# Mutational analysis of a nanobody designed against an actinomycete cupin

The target is a cupin from Actinomycetes, and the sequence used may be a single domain of the protein. The site consists mainly of β-strands, with adjoining loops and a helix. The binder is a 126-residue nanobody (VHH).

Target sequence: MSHPVDDDSKPVDLAALGATLLAATGEDHAGGRAAKTVLHEPGLRATVIALRAGHELAEHDAPPAATLYVHTGQVQLRSDGREQVLTVGQLIAIPHERHSLFAKTDAVVVLTVRYE

Starting nanobody sequence: QVQLVESGGGSVQAGGSLRLSCAASGNISSLETMGWFRQAPGKEREGVAALLLRPGIAYYADSVKGRFTVSLDNAKNTVYLQMNSLKPEDTALYYCAAVPLDGDFVFAPPSKYAYWGQGTQVTVSA

Backbone model:
């Protein structure tokens, strides 16, 4: 009995995917946003998101646990009367309260979420 | 296979409210995003709102932001579009659409959505 290697574990090229998603933000009716979920496990999800400058992800209920990693550009994470600017290479735990994300420049981020 | 069924359309006067429903059935665990699109006569289909089902991130077109709200009832596998402060410009055929987990993009133009409902008419009179 053999166990072939699982192709679902191949690395994601964030630079290449990010560039593709940023280009897609300018396509017909894309609304300055494009995203791709790159990890699909029970209880764990990772999504690469491109935002054009001046666009935002709307407020939503806090996930149980999530991180935000900035691959390209600059964003603001806004929650509970606070805002925090994040730049290339930074990783932060997303607050447990409602939050939104605003792109100060064209940006590519990775949102990783644990959920039950 | 996934099926999407819209309901809740109708006629209202400007300033009124309607709530659209989109019930999903079939292999619904395979869905990543559910969204709402609309098409007025003689116009291209445009995105209205979308919801990334896990963890429930919502996105809105600028023309409806602050007036429309998308939400999910996980127990019923139903996404709602609450439309408030309706304007005659909101008159259109409204479609529910979905992107599967293996789709190319989760916030994308209509051409990237794999599943579509048949539409529900919303008419807003002056």

All structures and effects on binding reported here are computer predictions, not laboratory measurements. Residues are numbered sequentially along each chain, not by an antibody scheme. Mutations always refer to the binder, and each design is built on and compared with the incumbent, the best design so far.

## 1. E32D + A108G

In the starting design, CDR1 Glu32 rests against target Thr37, hydrogen-bonds to it and forms a salt bridge with target Arg45. CDR3 Ala108 has no stable contact.

Predicted affinity increases, and this design becomes the incumbent. Asp32 keeps the hydrogen bond and salt bridge, while Gly108 grazes target His29 and Ala30. Binder Asp102 and Phe105 gain backbone hydrogen bonds to target Lys36 and Ala35, respectively. A shorter acid may pay less to hold still, or glycine may help CDR3 settle, but the effects cannot be separated.

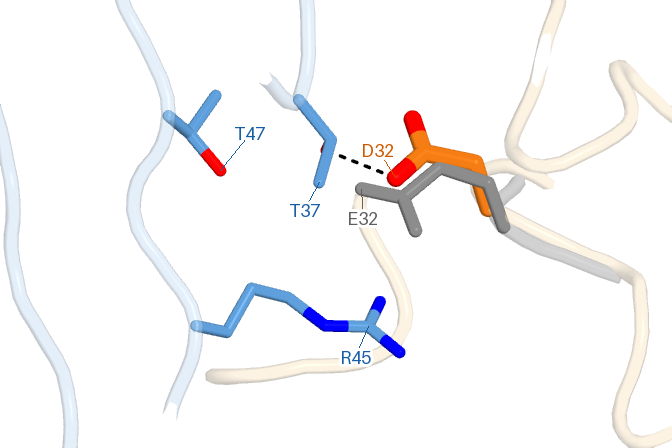
E32D with target Thr37, Arg45 and Thr47; in close-ups, the old side chain is gray, the new one orange and target residues blue. The close-ups each come from a single predicted structure, whose polar contacts are dashed; the text counts only contacts that most of the models share.

## 2. I57V + F107A

CDR2 Ile57 lies against target Leu57 and Leu111. CDR3 Phe107 contacts target Gly31 and Arg33 through both packing and backbone hydrogen bonds.

The pair is predicted to be deleterious. Both smaller residues only brush the target, and the salt bridge from binder Asp104 to target Lys36 disappears. Trimming both loops at once may loosen the fit in this background.

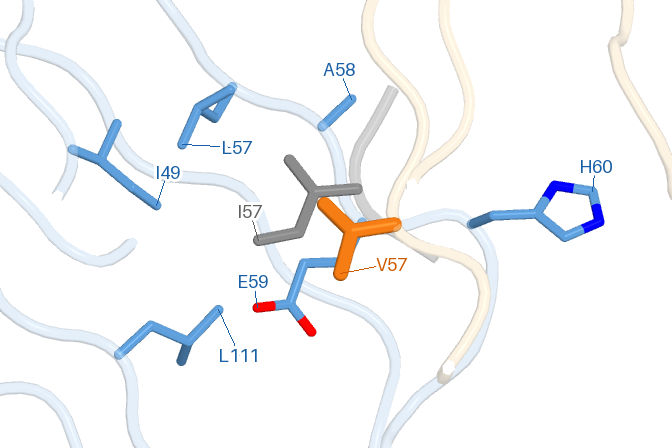
I57V near target Leu57, His60 and Leu111.

## 3. I57N + Y59H

Both mutations replace CDR2 residues that meet target Leu57. Ile57 also reaches target Leu111, and Tyr59 lies against target Arg33.

The design falls far behind in the prediction, with no reliable binding arrangement. Polar groups are probably costly to bury against leucines, although either mutation could be responsible.

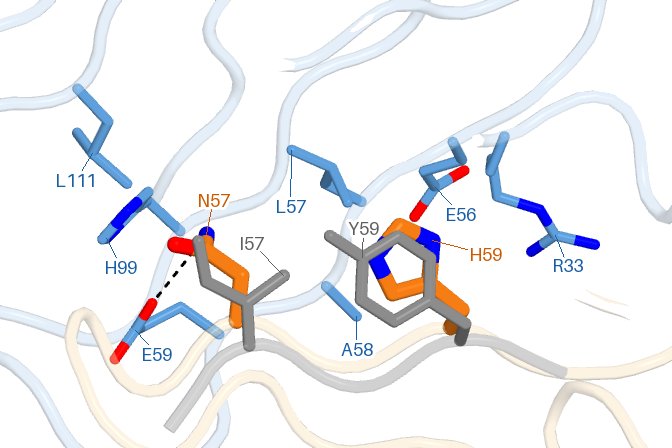
I57N + Y59H with target Arg33, Leu57 and Leu111.

## 4. I57H + D102L

Ile57, the partner of target Leu57 and Leu111, changes together with CDR3 Asp102, which makes a backbone hydrogen bond to target Lys36.

Predicted affinity decreases sharply, and the binder cannot be placed with confidence. A polar ring may suit the leucine patch poorly, and removing an acid near a lysine may add to the cost.

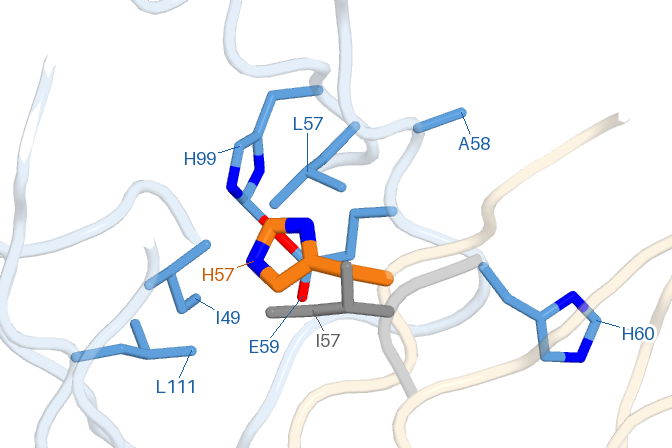
I57H among target Ile49, Leu57, His60 and Leu111.

## 5. F105Y + G108D

CDR3 Phe105 covers target Ala34 and Ala35 and pairs its backbone with the latter. Gly108 lightly contacts target His29 and Ala30.

This design comes out behind in the prediction. Tyr105 retains the Ala35 contacts but not Ala34, and Asp108 meets target Ala30. Binder Phe107 loses its hold on target Gly31 and its packing against Arg33, which suggests that the loop is disturbed.

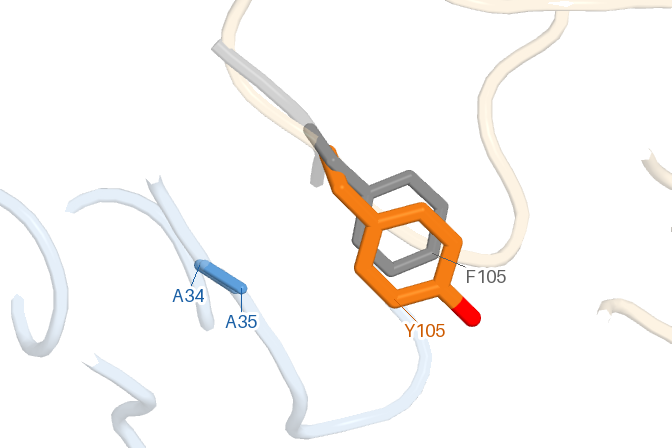
F105Y beside target Ala34 and Ala35.

## 6. R54K + G56A + I57P + Y59N

In CDR2, Arg54 lies against target Tyr115 and the like-charged Arg45, and Gly56 pairs its backbone with target His60. Ile57 and Tyr59 cover the target's leucine patch and Arg33.

Together the mutations lower predicted affinity, and the binder shifts. Lys54 keeps the same partners, Pro57 meets target Leu57 and His60, and Asn59 hydrogen-bonds to target Arg33. Ala56 loses the backbone bond, and binder Asp102 and Asp104 lose their bonds to target Lys36. Alanine and proline may restrict the backbone shape that CDR2 needs.

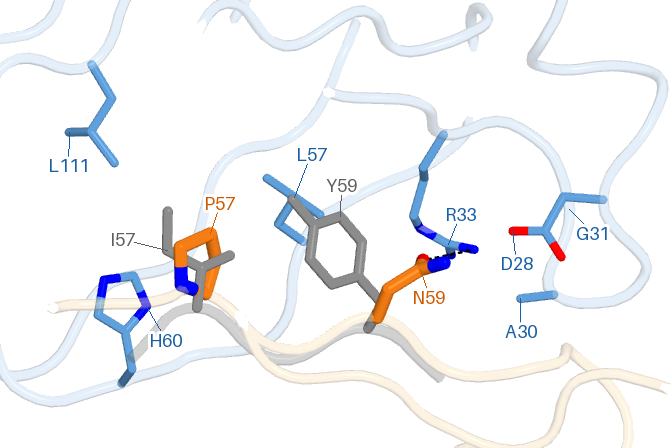
I57P + Y59N with target Arg33, Leu57, His60 and Leu111.

## 7. L31A + P55S + F107N + G108P

CDR1 Leu31 grazes target Arg45, and CDR2 Pro55 sits on target Pro63, Leu111 and Val113. Phe107 and Gly108 follow the target from His29 to Arg33.

The combination is predicted to be strongly deleterious and yields no dependable complex. Serine offers little to a nonpolar patch and proline could distort CDR3, but no single cause can be assigned.

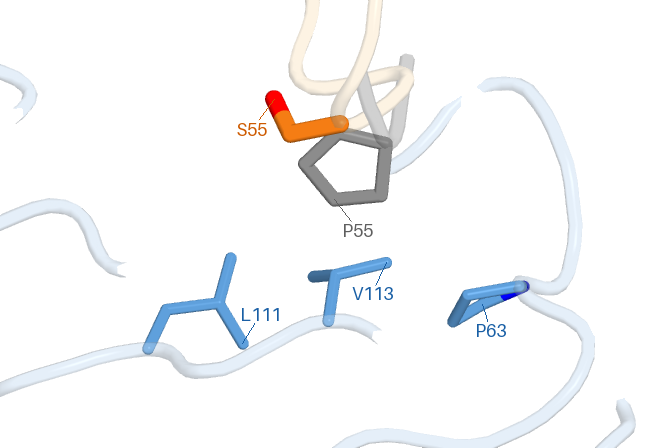
P55S near target Pro63, Leu111 and Val113.

## 8. G103L + F107L

CDR3 Gly103 has only a faint contact with target Lys36, whereas Phe107 is anchored on target Gly31 and Arg33.

A large decrease in predicted affinity follows. Leu103 gains a backbone bond to target Lys36 and packs against Val38. Leu107, however, moves to target Ala34 and Ala35 and gives up its backbone bonds, while binder Phe105 loses its packing on Ala35. CDR3 appears to slip out of alignment with the target strand.

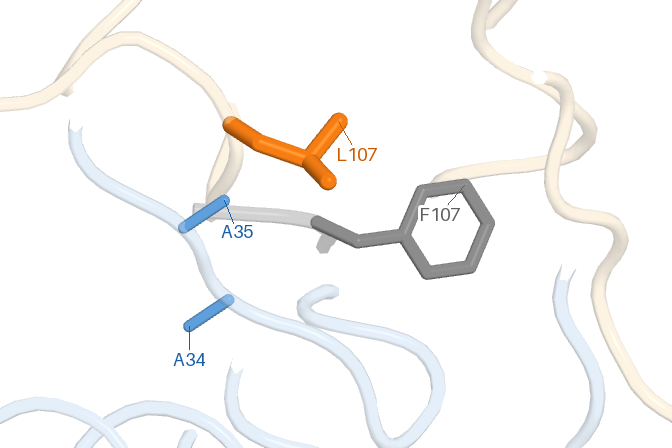
F107L with target Ala34 and Ala35, the old binder superimposed on the new pose.

## 9. L51F + G56S

Both CDR2 positions engage target His60, Leu51 by packing and Gly56 through a backbone hydrogen bond.

Predicted affinity decreases. Both interactions survive, and Ser56 adds contact with target Asp61. Farther away, binder Phe105 gains contact with target Thr20 and Leu21 but loses its backbone bond to Ala35, and the Asp104 salt bridge breaks. Added bulk in CDR2 may displace CDR3 indirectly.

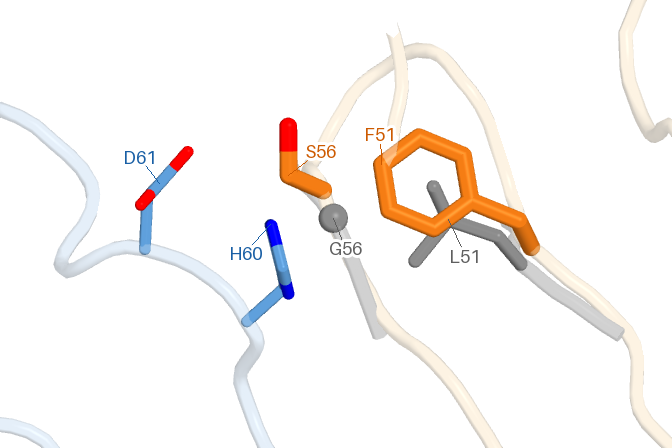
L51F + G56S beside target His60 and Asp61.

## 10. L31I + A58V + D104Y + F105L

Leu31 brushes target Arg45, and binder Ala58 pairs its backbone with target Ala58. Asp104 forms a salt bridge with target Lys36, and Phe105 covers target Ala34 and Ala35.

The prediction puts this design behind the incumbent. Ile31 has no stable contact, Val58 adds packing against target His60, and Tyr104 trades the salt bridge for packing. Leu105 keeps its backbone bond but no longer covers the alanines, a plausible contributor because a flat ring suits a surface of small side chains.

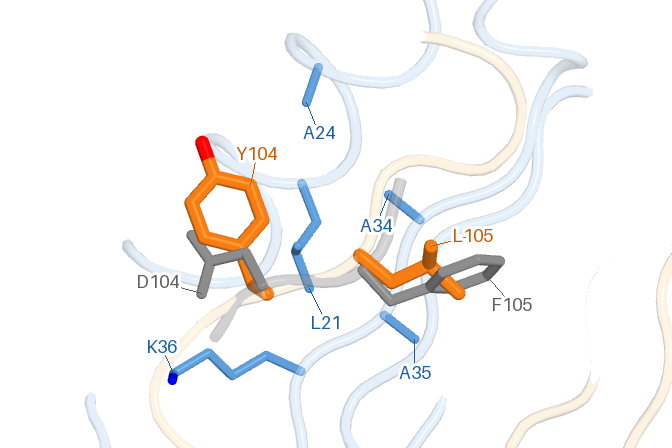
D104Y + F105L with target Leu21, Ala24, Ala34, Ala35 and Lys36.

## 11. D32Y + F107E

Asp32 bonds to target Thr37 and Arg45, and Phe107 lies along target Gly31 and Arg33.

Predicted affinity drops steeply, and no trustworthy pose emerges. Tyrosine cannot form the salt bridge, and glutamate may be hard to bury against the target backbone, even near an arginine.

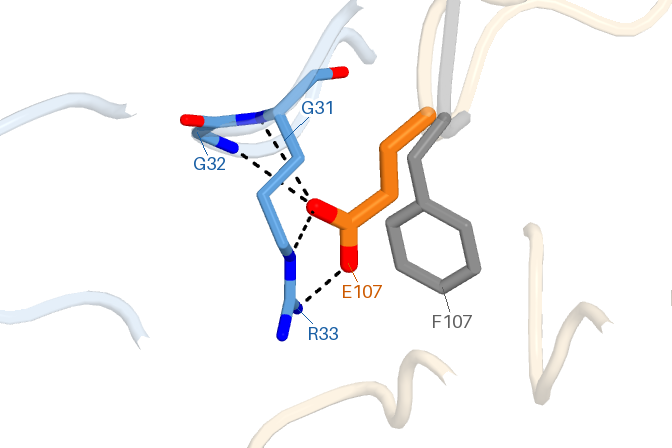
F107E near target Gly31, Gly32 and Arg33.

## 12. I57T + G103H

Ile57 spans target Leu57 and Leu111, while Gly103 is at the margin of target Lys36.

The mutations are predicted to be deleterious. Thr57 keeps only the Leu57 contact, and His103 adds no firm interaction. Threonine's hydroxyl may be unfavorable beside the leucines, although the histidine is not tested separately.

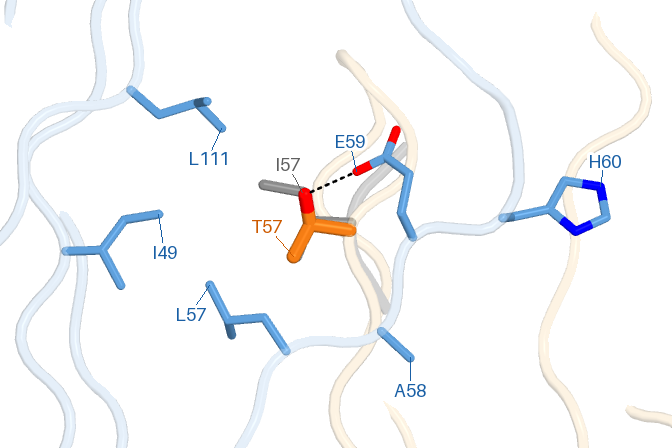
I57T among target Ile49, Leu57, His60 and Leu111.

## 13. I57M + D102A

These mutations again replace Ile57, on the target's leucine patch, and Asp102, whose backbone bond goes to target Lys36.

The incumbent stays ahead in the prediction. Met57 extends along target Leu57, Ala58 and Glu59 instead of reaching Leu111, and Ala102 preserves the backbone bond. Methionine's flexibility or the lost negative charge could account for the decrease.

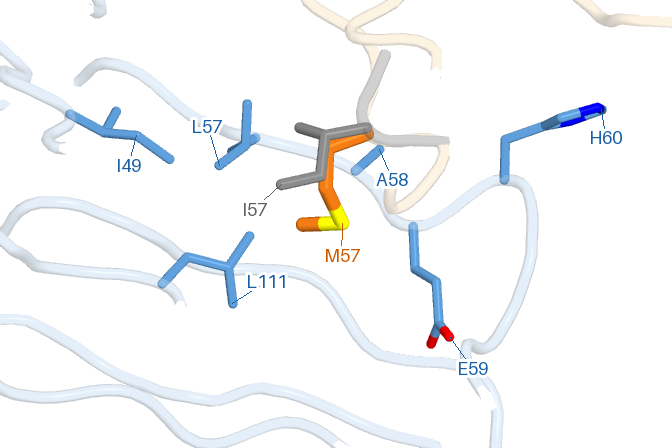
I57M with target Leu57, Ala58, Glu59 and Leu111.

## 14. F107I + G108R

Phe107 bonds to the backbone of target Gly31 and Arg33, and Gly108 passes close to target His29 and Ala30.

This pair is predicted to be highly deleterious, leaving the binding mode unresolved. A β-branched residue followed by a long cation may not fit where CDR3 runs so near the target.

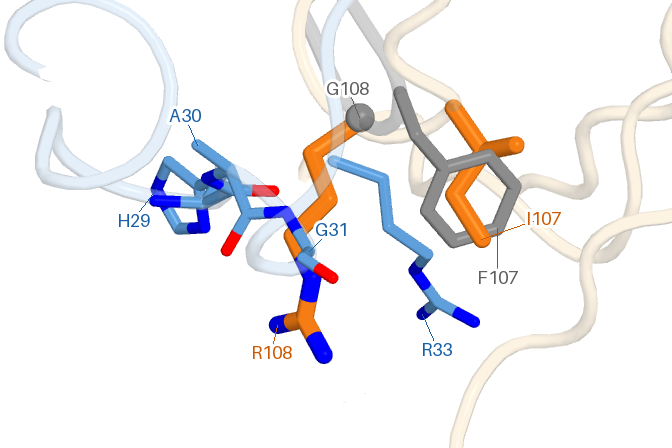
F107I + G108R superimposed on the earlier design's pose, with target His29, Ala30, Gly31 and Arg33.

## 15. P55L + I57V + D104V + P109D

Pro55 contacts target Pro63, Leu111 and Val113, and Ile57 contacts target Leu57 and Leu111. In CDR3, Asp104 pairs with target Lys36 and Pro109 rests on target Ala30.

Predicted affinity increases substantially, and all four mutations pass into the new incumbent. Leu55 reaches target Arg45, Thr47 and Leu111, while Val57 stays on target Leu57. Val104 only skims the target, Asp109 has no stable partner, and binder Gly103 gains a backbone bond to target Lys36.

Leucine may fill the strand surface better than proline and compensate for the smaller Val57, which design 2 also carries. That remains an inference, but the Asp104 salt bridge is evidently dispensable in this combination.

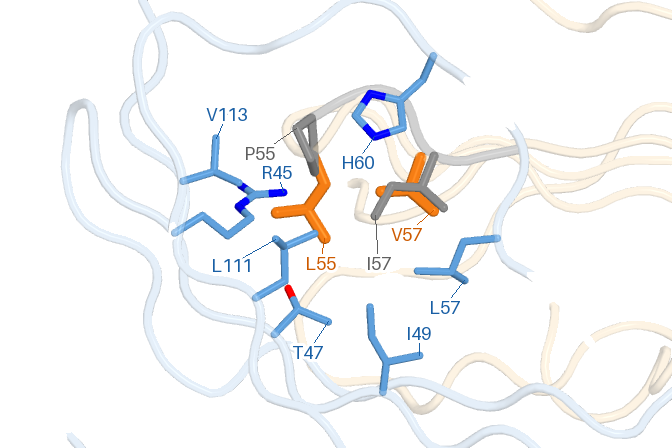
P55L + I57V with target Arg45, Thr47, Leu57, Leu111 and Val113.

## 16. R54E + F107H

Arg54 lies against target Tyr115 and Arg45, despite sharing the latter's charge. Phe107 packs against target Gly31 and Arg33, with a backbone bond to Arg33.

The design trails the new incumbent in the prediction. Glu54 forms a salt bridge with target Arg45 and a hydrogen bond with His40, and His107 retains the existing contacts. These apparently favorable interactions do not explain the result.

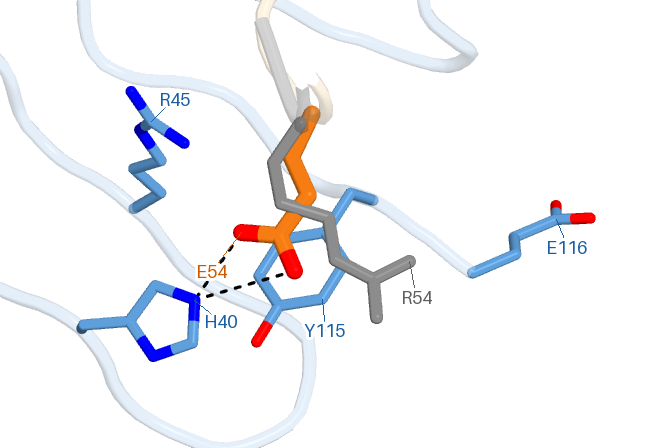
R54E with target His40, Arg45, Tyr115 and Glu116.

## 17. L31I + F107A

Leu31 makes marginal contact with target Arg45, while Phe107 still engages target Gly31 and Arg33.

The pair is predicted to be beneficial and is carried forward. Ile31 has no steady partner, and Ala107 keeps both the packing and the backbone bond to target Arg33. Binder Tyr59 loses contact with target Leu57, and Gly103 loses its bond to target Lys36, so the contacts do not explain the gain.

Unlike in design 2, alanine holds its place on the target here. The need for a ring at position 107 thus seems to depend on the surrounding sequence.

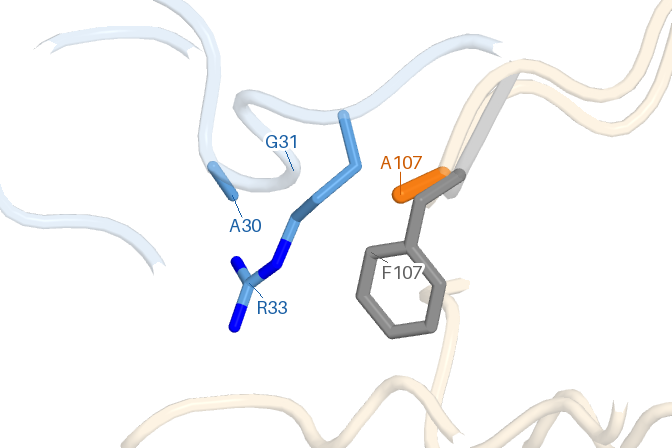
F107A beside target Ala30, Gly31 and Arg33.

## 18. R54I + F105Y

Arg54 contacts target Arg45 and Tyr115. Phe105 covers target Arg33, Ala34 and Ala35, with a backbone bond to Ala35.

Predicted affinity decreases, so the incumbent stands. Ile54 keeps both partners without the charge repulsion, whereas Tyr105 loses target Arg33. As in design 5, tyrosine covers less of the strand, perhaps because its hydroxyl is awkward to accommodate, though neither design isolates it.

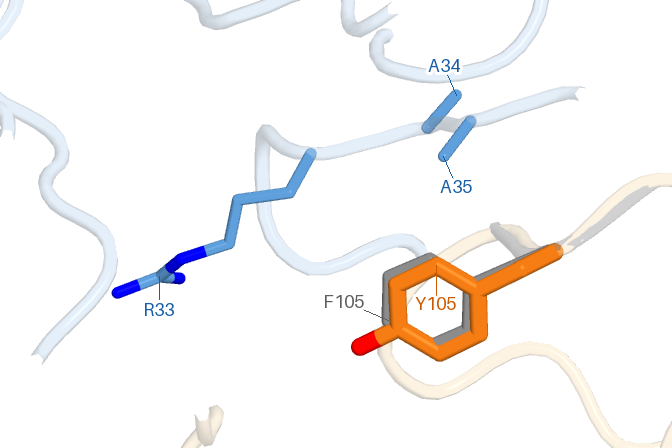
F105Y with target Arg33, Ala34 and Ala35.

## The best design and what the target favors

Design 17 is the best overall, with a confidently modelled interface and much higher predicted affinity than the start. It carries L31I + E32D + P55L + I57V + D104V + F107A + A108G + P109D.

Final nanobody sequence: QVQLVESGGGSVQAGGSLRLSCAASGNISSIDTMGWFRQAPGKEREGVAALLLRLGVAYYADSVKGRFTVSLDNAKNTVYLQMNSLKPEDTALYYCAAVPLDGVFVAGDPSKYAYWGQGTQVTVSA

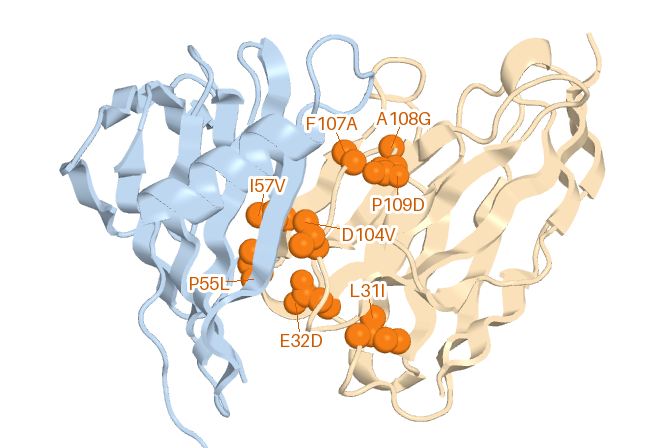
The final complex, with the target pale blue, the binder pale orange and side chains that differ from the start shown as orange spheres.

The predictions favor a binder that pairs its backbone with two stretches of the target. Binder Gly56 bonds to target His60 and Asp61, and binder Ala58 to target Ala58. On the other stretch, binder Asp102, Phe105 and Ala107 bond to target Lys36, Ala35 and Arg33, respectively. The framework contributes as well, with Tyr60 bonding to target Arg33, Val70 to target His60 and Lys65 to target Glu56.

Around these bonds, the favored binder side chains are a short acid at 32 for target Thr37 and Arg45, leucine at 55 for the surface around target Leu111 and Val113, and a compact branched hydrocarbon at 57 for target Leu57. Tyr59 lies against target Arg33, and phenylalanine at 105 covers the adjacent alanines. Position 107 takes phenylalanine or, in the later background, alanine, with glycine at 108.

Because every design combines mutations, the cautions are provisional. The predictions disfavor polar residues at binder position 57, polar or branched aliphatic residues at 107, and added bulk at 56, 103 or 108. Neither design that removes the positive charge of binder Arg54 comes out ahead, so new salt bridges and extra contacts are uncertain guides on this target, especially when they come at the expense of backbone pairing.